# Mutating a nanobody against a Treponema Hpt domain-containing protein

Target, an Hpt domain-containing protein from Treponema sp.: MTISDAIQKLMPKPEETLERFSGNQEFLEMFVRKFPEDETIPAVREACQGDDWQKILAAVHTLKGTSGNFGFEALFNACSTVVTAIRAQDYDGARANIPNVLSELDTVCNILAQVE

Starting nanobody: QVQLQESGGGLVQAGGSLRLSCAASGRTSSIFYMGWFRQAPGTEREFVAAILWASSSTYYADSVKGRFTISIDKAKNTVYLQMNSLKPEDTAVYYCAAPGPDPRHSSEIYWGQGTQVTVSS

Modelled complex:
């Protein structure tokens, strides 16, 4: 699929994301293509396998920020749910919602892997 | 909330070099990227180079690859653009840019005032 097709699948409001990238489509596309290589991705996967909640919070909070800047709203919302739960010391709730973070992250990465 | 100030512009002969600086102040703790754009008279503002704050990954427009280098000094909240092998076509006002700190509530871009670069033949 094209990068434009992937952007439409991943970003419910692509015009708002484009504004954060100065209205420059080429600039936005450069960043989006590199997202699957972002160090945050393996950090989240590794942290979420364990029970170190401060490590999980740090990794998922970073992914929340990155997904928010790209406008990956489903991933952003999944990350936000886990961050909120950890900050409220609701570790059972956080653990229950980690699979949704990983699923939305996989969705983003799989779609971007199909871009040519 | 974020203030950007460019410096280092000037007049230089073709083949010469300049180094631009962009100092960020205010709410800088959540800067996602900083970038350089330029605008020549009668043209649209175009992308030149950008750097991700966290990873220091760099991006360049094809027209400047191999000649320009973007770098960051995180301790000074400052991004640099080293411009080598300058051509008359590089003549423009160069602007520093960064997105606002909260992507959920703003698609705002903060721009510096610009610095003039003039390359004479």
């Amino acid at each position: 699929m094209t990068i434009s097709d992937a952007i439409q699948k991943l970003m419910p409001k692509p015009e708002e994301t484009l504004e954060r990238f100065s209205g420059n489509q080429e600039f936005l596309e450069m960043f989006v293509r590199k997202f699957p290589e972002d160090e945050t991705i393996p950090a989240v996967r590794e942290a979420c396998q364990g029970d170190d909640w401060q490590k999980i919070l740090a990794a998922v909070h970073t992914l929340k920020g990155t997904s928010g800047n790209f406008g990956f709203e489903a991933l952003f919302n999944a990350c936000s749910t886990v961050v909120t739960a950890i900050r409220a010391q609701d570790y059972d709730g956080a653990r229950a919602n980690i699979p949704n973070v990983l699923s939305e992250l996989d969705t983003v990465c799989n779609i971007l892997a199909q871009v040519e | 909330q974020v203030q950007l100030q460019e410096s280092g512009g000037g007049l230089v002969q073709a083949g010469g070099s300049l180094r631009l600086s962009c100092a960020a102040s205010g709410r800088t703790s959540s800067i996602f990227y900083m970038g350089w754009f330029r605008q020549a008279p009668g043209t649209e503002r175009e992308f030149v180079a950008a750097i991700l704050w966290a990873s220091s990954s760099t991006y360049y427009a094809d027209s400047v690859k191999g000649r320009f280098t973007i770098s960051i000094d995180k301790a000074k909240n400052t991004v640099y653009l080293q411009m080598n092998s300058l051509k008359p076509e590089d003549t423009a006002v160069y602007y520093c840019a960064a997105p606002g700190p909260d992507p959920r509530h703003s698609s705002e871009i903060y721009w510096g005032q610009g610095t003039q670069v003039t390359v004479s033949s």

The site is mostly helical. It includes a hydrophobic patch (the target's Phe21, Phe27, Met30, Phe31 and Phe70) and charged residues such as Glu19, Arg20 and Lys34. The nanobody meets it with its CDR loops and part of its framework.

Numbering is sequential along each chain, not by an antibody scheme. All structures and binding effects here are calculated and would need confirming by experiment. Each variant is built on and compared with the working design, the best so far.

## S29F

The nanobody's Ser29, in CDR1, has no steady contact with the target. What does S29F do?

Result: The prediction is about level, and serine stays. Phenylalanine finds no lasting partner either.

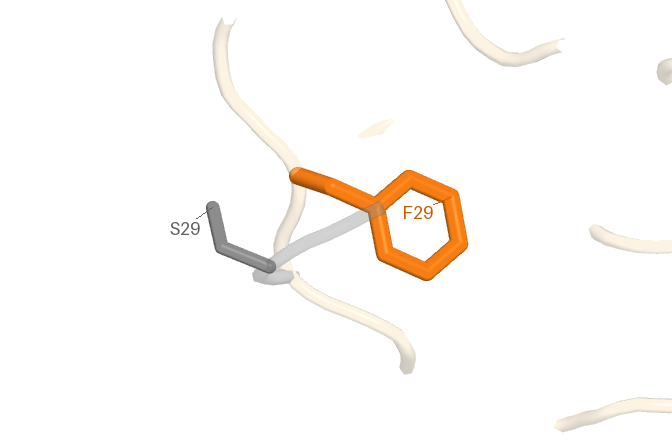
S29F, with the old side chain gray and the new one orange; target residues, blue in the close-ups, are too distant to appear here. In every panel, a dashed line is a polar contact in that particular model; the text counts only contacts that most of the models share.

## L52R

Leu52 in CDR2 packs against the target's Phe31. How does L52R compare?

Result: It comes out far ahead in the prediction and becomes the working design. Arg52 still touches Phe31 and adds a salt bridge to the target's Asp38, although the binder's Ile109 loses contact with Ser22. Arginine's long stem can pack like leucine while its tip pairs with an acid, which probably explains the gain.

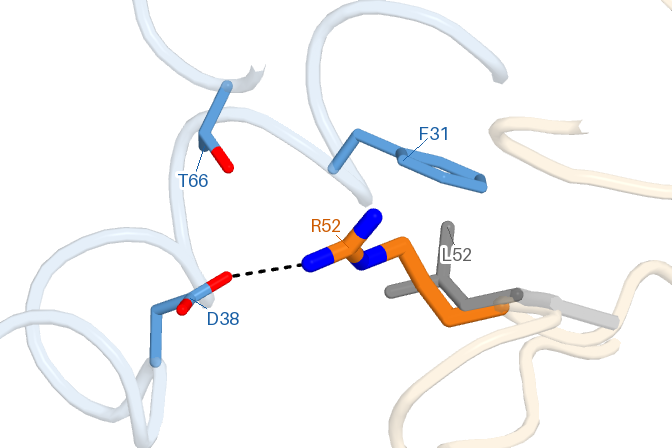
L52R beside the target's Phe31, Asp38 and Thr66.

## S107H

Ser107 in CDR3 hydrogen-bonds to the target's Glu16 backbone and to Glu19, which it also packs against. What follows from S107H?

Result: The mutation is predicted to strengthen binding and joins Arg52 in the working design. His107 gives up serine's bonds, but hydrogen-bonds to the Glu16 side chain and rests against both glutamates. The larger polar ring seems to cover this acidic spot better.

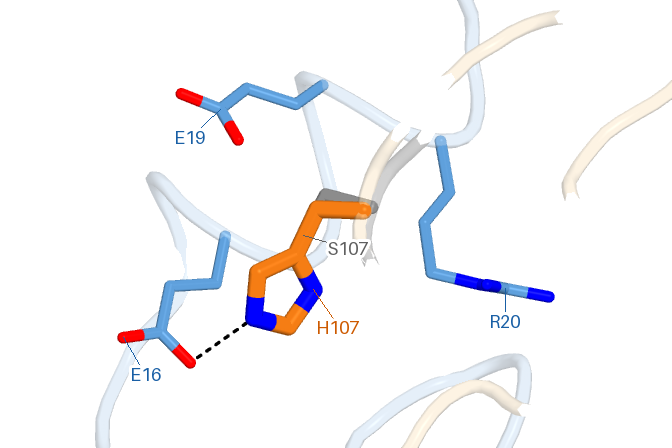
S107H with the target's Glu16, Glu19 and Arg20.

## R52H

Arg52 touches the target's Phe31 and pairs with Asp38. What happens with R52H?

Result: This variant falls far behind in the prediction, so arginine stays. Histidine keeps the Phe31 contact but loses the salt bridge, probably because it is shorter and mostly uncharged. The binder's Ala50 also leaves Phe31, and CDR3 rearranges its hydrogen bonds to the target's Arg20.

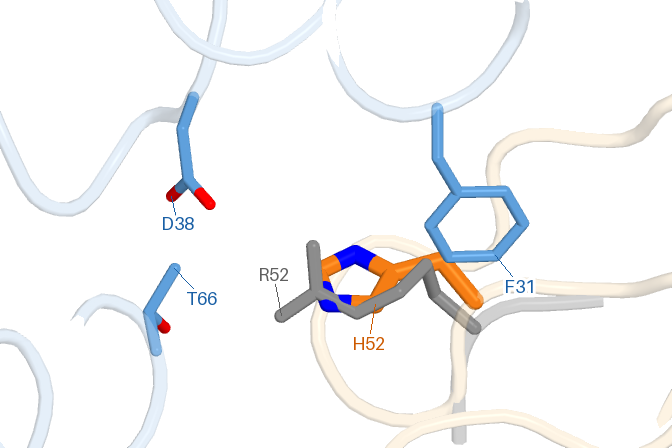
R52H near the target's Phe31, Asp38 and Thr66.

## Y59L

Tyr59 in CDR2 lies against the target's Met30, Phe31 and Lys34. How does Y59L fare?

Result: The two are about equal by the score, and tyrosine is kept. Leucine touches the same residues, suggesting that a ring is optional. The binder's Thr58 loses its backbone bond to Lys34, and Ile109 its contact with Arg20, at no evident cost.

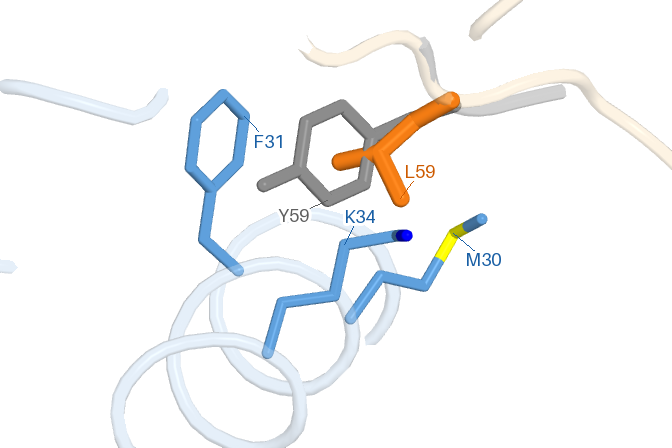
Y59L against the target's Met30, Phe31 and Lys34.

## R52G

R52G removes the side chain that reaches the target's Phe31 and Asp38. What is the effect?

Result: It is predicted to weaken binding and is set aside. Glycine hardly grazes Phe31 and cannot form the salt bridge, while the binder's Pro99 loses contact with Arg20. The missing charge pair is again a likely cause, though the contacts do not clearly explain why histidine fares worse than glycine.

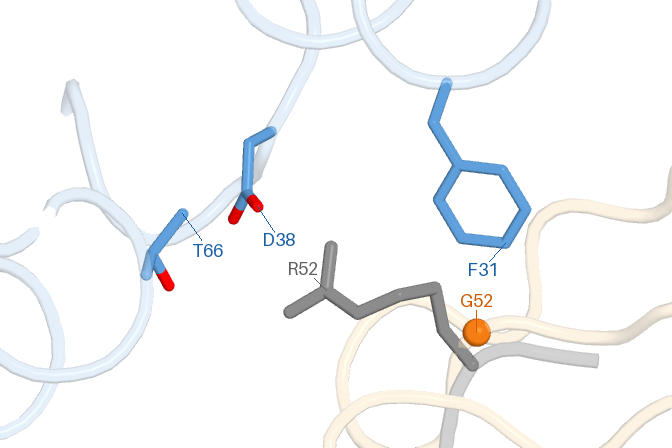
R52G with the target's Phe31, Asp38 and Thr66.

## Y33I

Tyr33 in CDR1 packs against the target's Phe21, Phe27 and Phe31 and hydrogen-bonds to the Arg20 backbone. What does Y33I change?

Result: The variant is far inferior by the score and is dropped. No reliable binding arrangement emerges, so its contacts cannot be read. Isoleucine lacks both the ring and the hydroxyl, and either could matter.

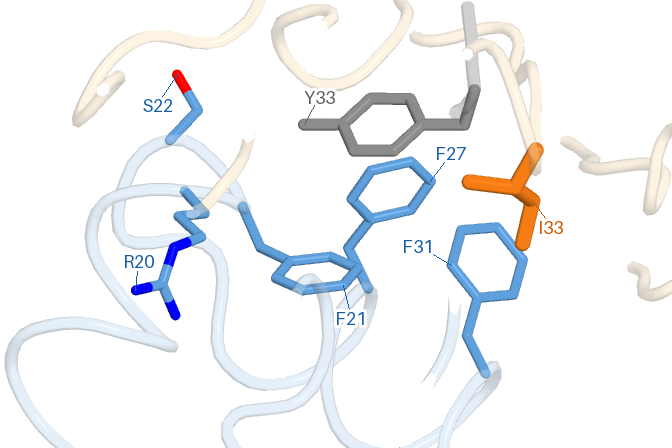
Y33I among the target's Arg20, Phe21, Phe27 and Phe31.

## P103R

Pro103 in CDR3 sits against the target's Arg20, Gly68 and Asn69. Where does P103R land?

Result: It lands far behind in the prediction, and proline stays. Arg103 touches Gly68 and Phe76 but leaves Arg20 and Asn69. Elsewhere in the binder, Arg104 loses Phe76 and His107 its bond to Glu16, while Arg52 gains a hydrogen bond to Thr66. A positive charge near the target's Arg20 may unsettle the loop.

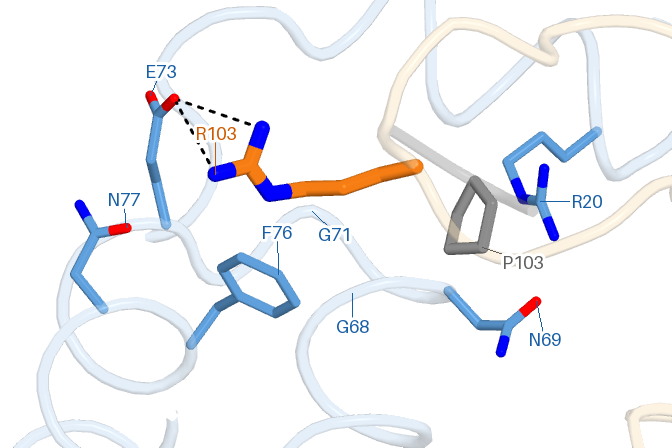
P103R near the target's Arg20, Gly68, Asn69 and Phe76.

## D102E

Asp102 in CDR3 only brushes the target's Arg20. What comes of lengthening it with D102E?

Result: Predicted binding is essentially unchanged, and aspartate remains. Glutamate is just as marginal a neighbor, so the extra length produces no salt bridge.

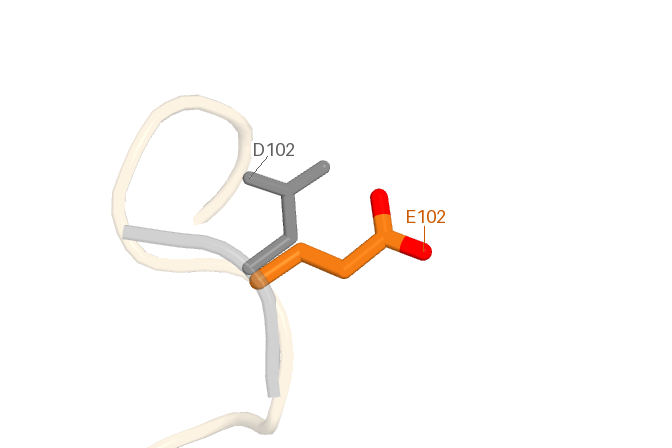
D102E, with no target residue near enough to draw.

## Y33H

Tyr33 combines packing on the target's phenylalanines with a bond to the Arg20 backbone. How does Y33H do?

Result: It is predicted to weaken binding greatly and is not kept. Histidine still touches Phe21, Phe27 and Phe31, and the binder's Arg52 gains a hydrogen bond to Thr66, but position 33 loses its backbone bond. A smaller, more polar ring apparently cannot match tyrosine's reach and fit.

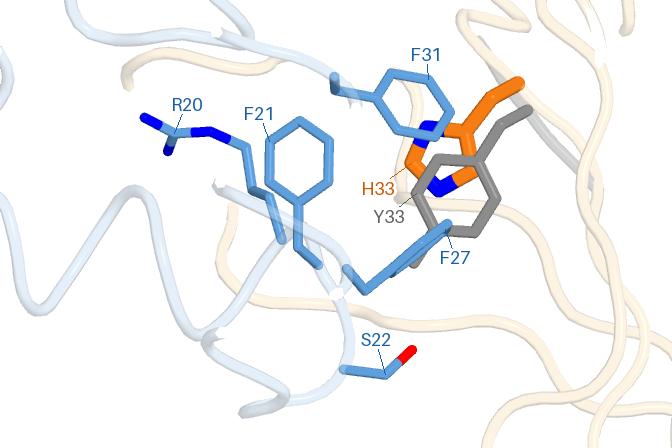
Y33H among the target's Arg20, Phe21, Phe27 and Phe31.

## P103Y

P103Y puts an aromatic side chain where proline meets the target's Arg20, Gly68 and Asn69. What is the outcome?

Result: The prediction is roughly a tie, so proline is retained. Tyrosine keeps those contacts and adds Gly65 and Phe76, without benefit. Bulk alone is therefore unlikely to explain P103R; charge or the lost contacts fit better.

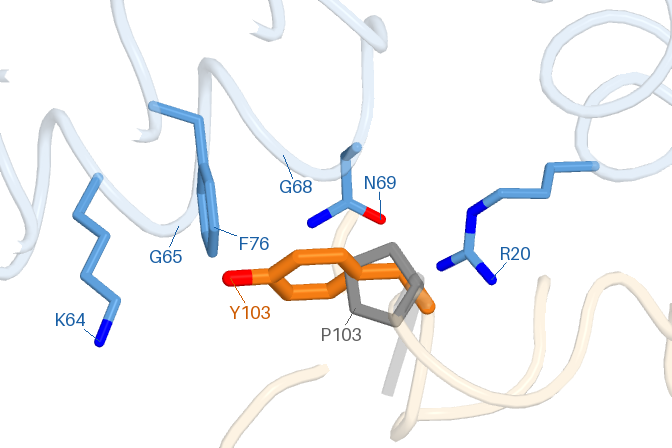
P103Y with the target's Arg20, Gly65, Gly68, Asn69 and Phe76.

## Y59F

Y59F takes the hydroxyl off the ring lying on the target's Met30, Phe31 and Lys34. What is the effect?

Result: The variant is on a par by the score, and the working design stands. Phenylalanine makes the same contacts, so the hydroxyl appears dispensable here.

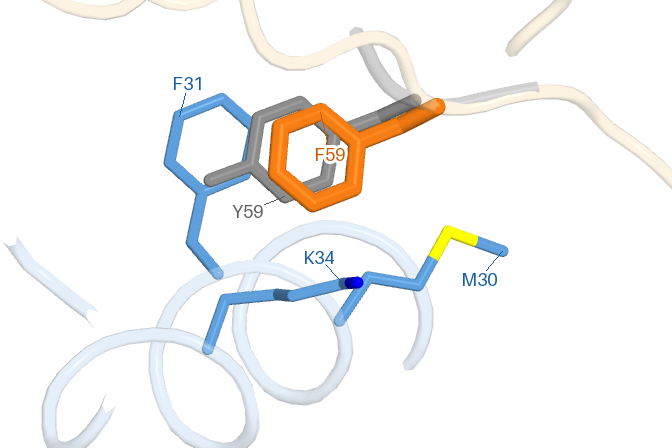
Y59F against the target's Met30, Phe31 and Lys34.

## Y33M

Y33M places a flexible chain where tyrosine meets the target's phenylalanines and Arg20 backbone. How does it compare?

Result: It comes out far behind in the prediction and is discarded. As with isoleucine, the complex cannot be modelled with confidence. Every replacement tried either lacks or loses tyrosine's hydrogen bond, but each also changes the packing, so the two effects cannot be separated.

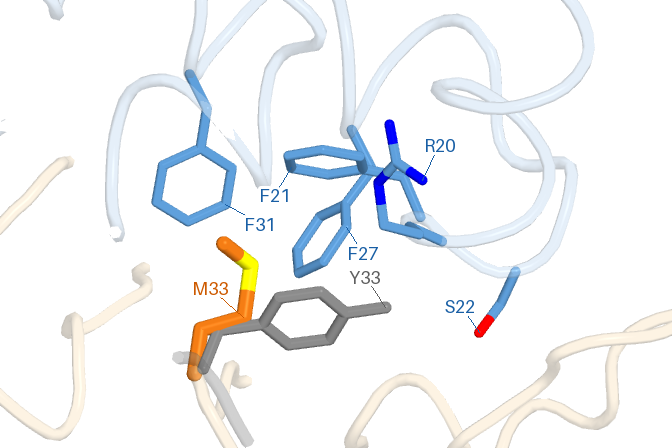
Y33M among the target's Arg20, Phe21, Phe27 and Phe31.

## Y59Q

Y59Q offers an amide to the target's Met30, Phe31 and Lys34, where tyrosine packs. What happens?

Result: The variant is inferior by the score, and tyrosine stays. Glutamine touches the same residues. The binder's Ile109 loses Arg20, but that also happens with Y59L, so the likelier cause is a polar group on a surface that suits hydrophobic ones.

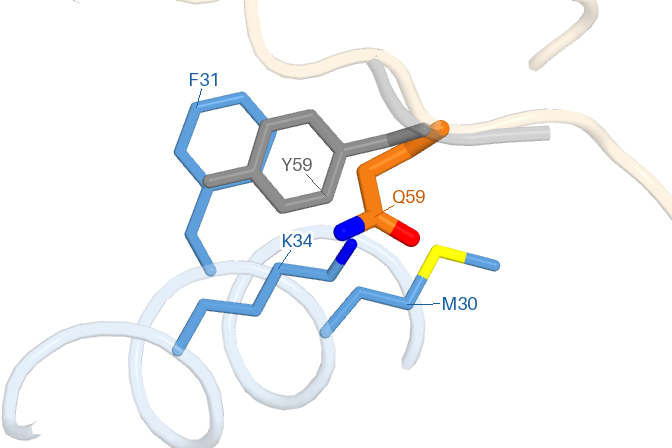
Y59Q against the target's Met30, Phe31 and Lys34.

## F32L

Phe32 in CDR1 contacts the target's Phe21, Phe31, Thr66, Asn69 and Phe70. What does F32L do?

Result: It is predicted to weaken binding sharply, so phenylalanine remains. Leucine no longer reaches Thr66 or Phe70, suggesting that it underfills the space. The binder's Thr58 and Gly100 also lose backbone bonds to Lys34 and Arg20 respectively, while Pro103 gains one to Arg20.

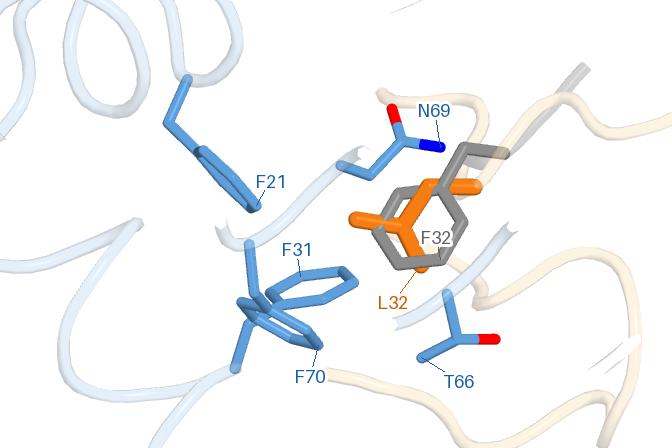
F32L with the target's Phe21, Phe31, Thr66, Asn69 and Phe70.

## R104V

Arg104 in CDR3 rests on the target's Phe76. How does R104V fare?

Result: The prediction hardly moves, and arginine is kept. Valine also touches Phe76, so neither length nor charge seems necessary.

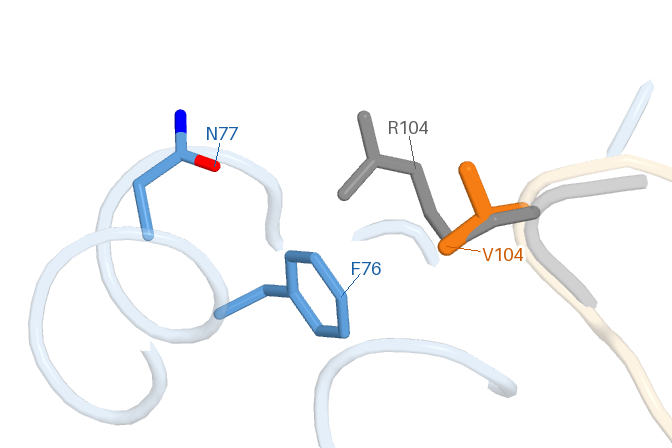
R104V near the target's Phe76 and Asn77.

## R104M

R104M swaps the arginine on the target's Phe76 for a long, uncharged chain. What follows?

Result: The variant is about even by the score and is not adopted. Methionine keeps the Phe76 contact. Around the target's Arg20, the binder's Pro103 and His107 gain hydrogen bonds while Pro99, Gly100 and Ser106 lose their contacts, apparently with little net effect.

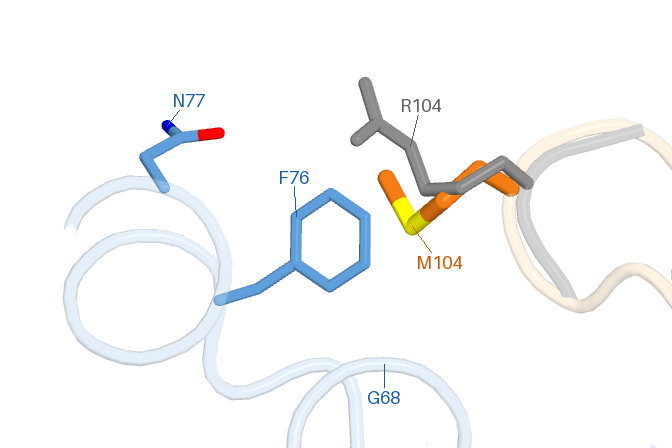
R104M near the target's Gly68, Phe76 and Asn77.

## What this target wants

The best design overall carries L52R and S107H: QVQLQESGGGLVQAGGSLRLSCAASGRTSSIFYMGWFRQAPGTEREFVAAIRWASSSTYYADSVKGRFTISIDKAKNTVYLQMNSLKPEDTAVYYCAAPGPDPRHSHEIYWGQGTQVTVSS

It comes out far ahead of the starting nanobody in the prediction, with a confidently modelled interface.

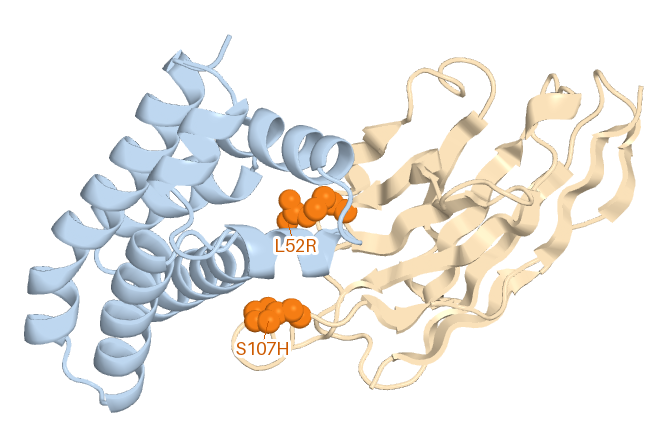
The final complex, with the target pale blue, the binder pale orange and the mutated side chains as orange spheres.

The predictions favor an aromatic core in CDR1: Phe32 reaching the target's Thr66 and Phe70, and Tyr33 packing among its phenylalanines while bonding to the Arg20 backbone. Around that core they favor Arg52, which pairs with the target's Asp38, and His107 against Glu16 and Glu19.

Binder position 59 suits a hydrophobic side chain, with or without a ring, and position 103 accepts proline or tyrosine. Positions 29, 102 and 104 are indifferent to the mutations tried. The framework's Phe37, Phe47 and Trp111 also touch the target but are untested.

The predictions argue against shrinking Phe32, replacing Tyr33, giving up the salt bridge at 52, and placing glutamine at 59 or arginine at 103.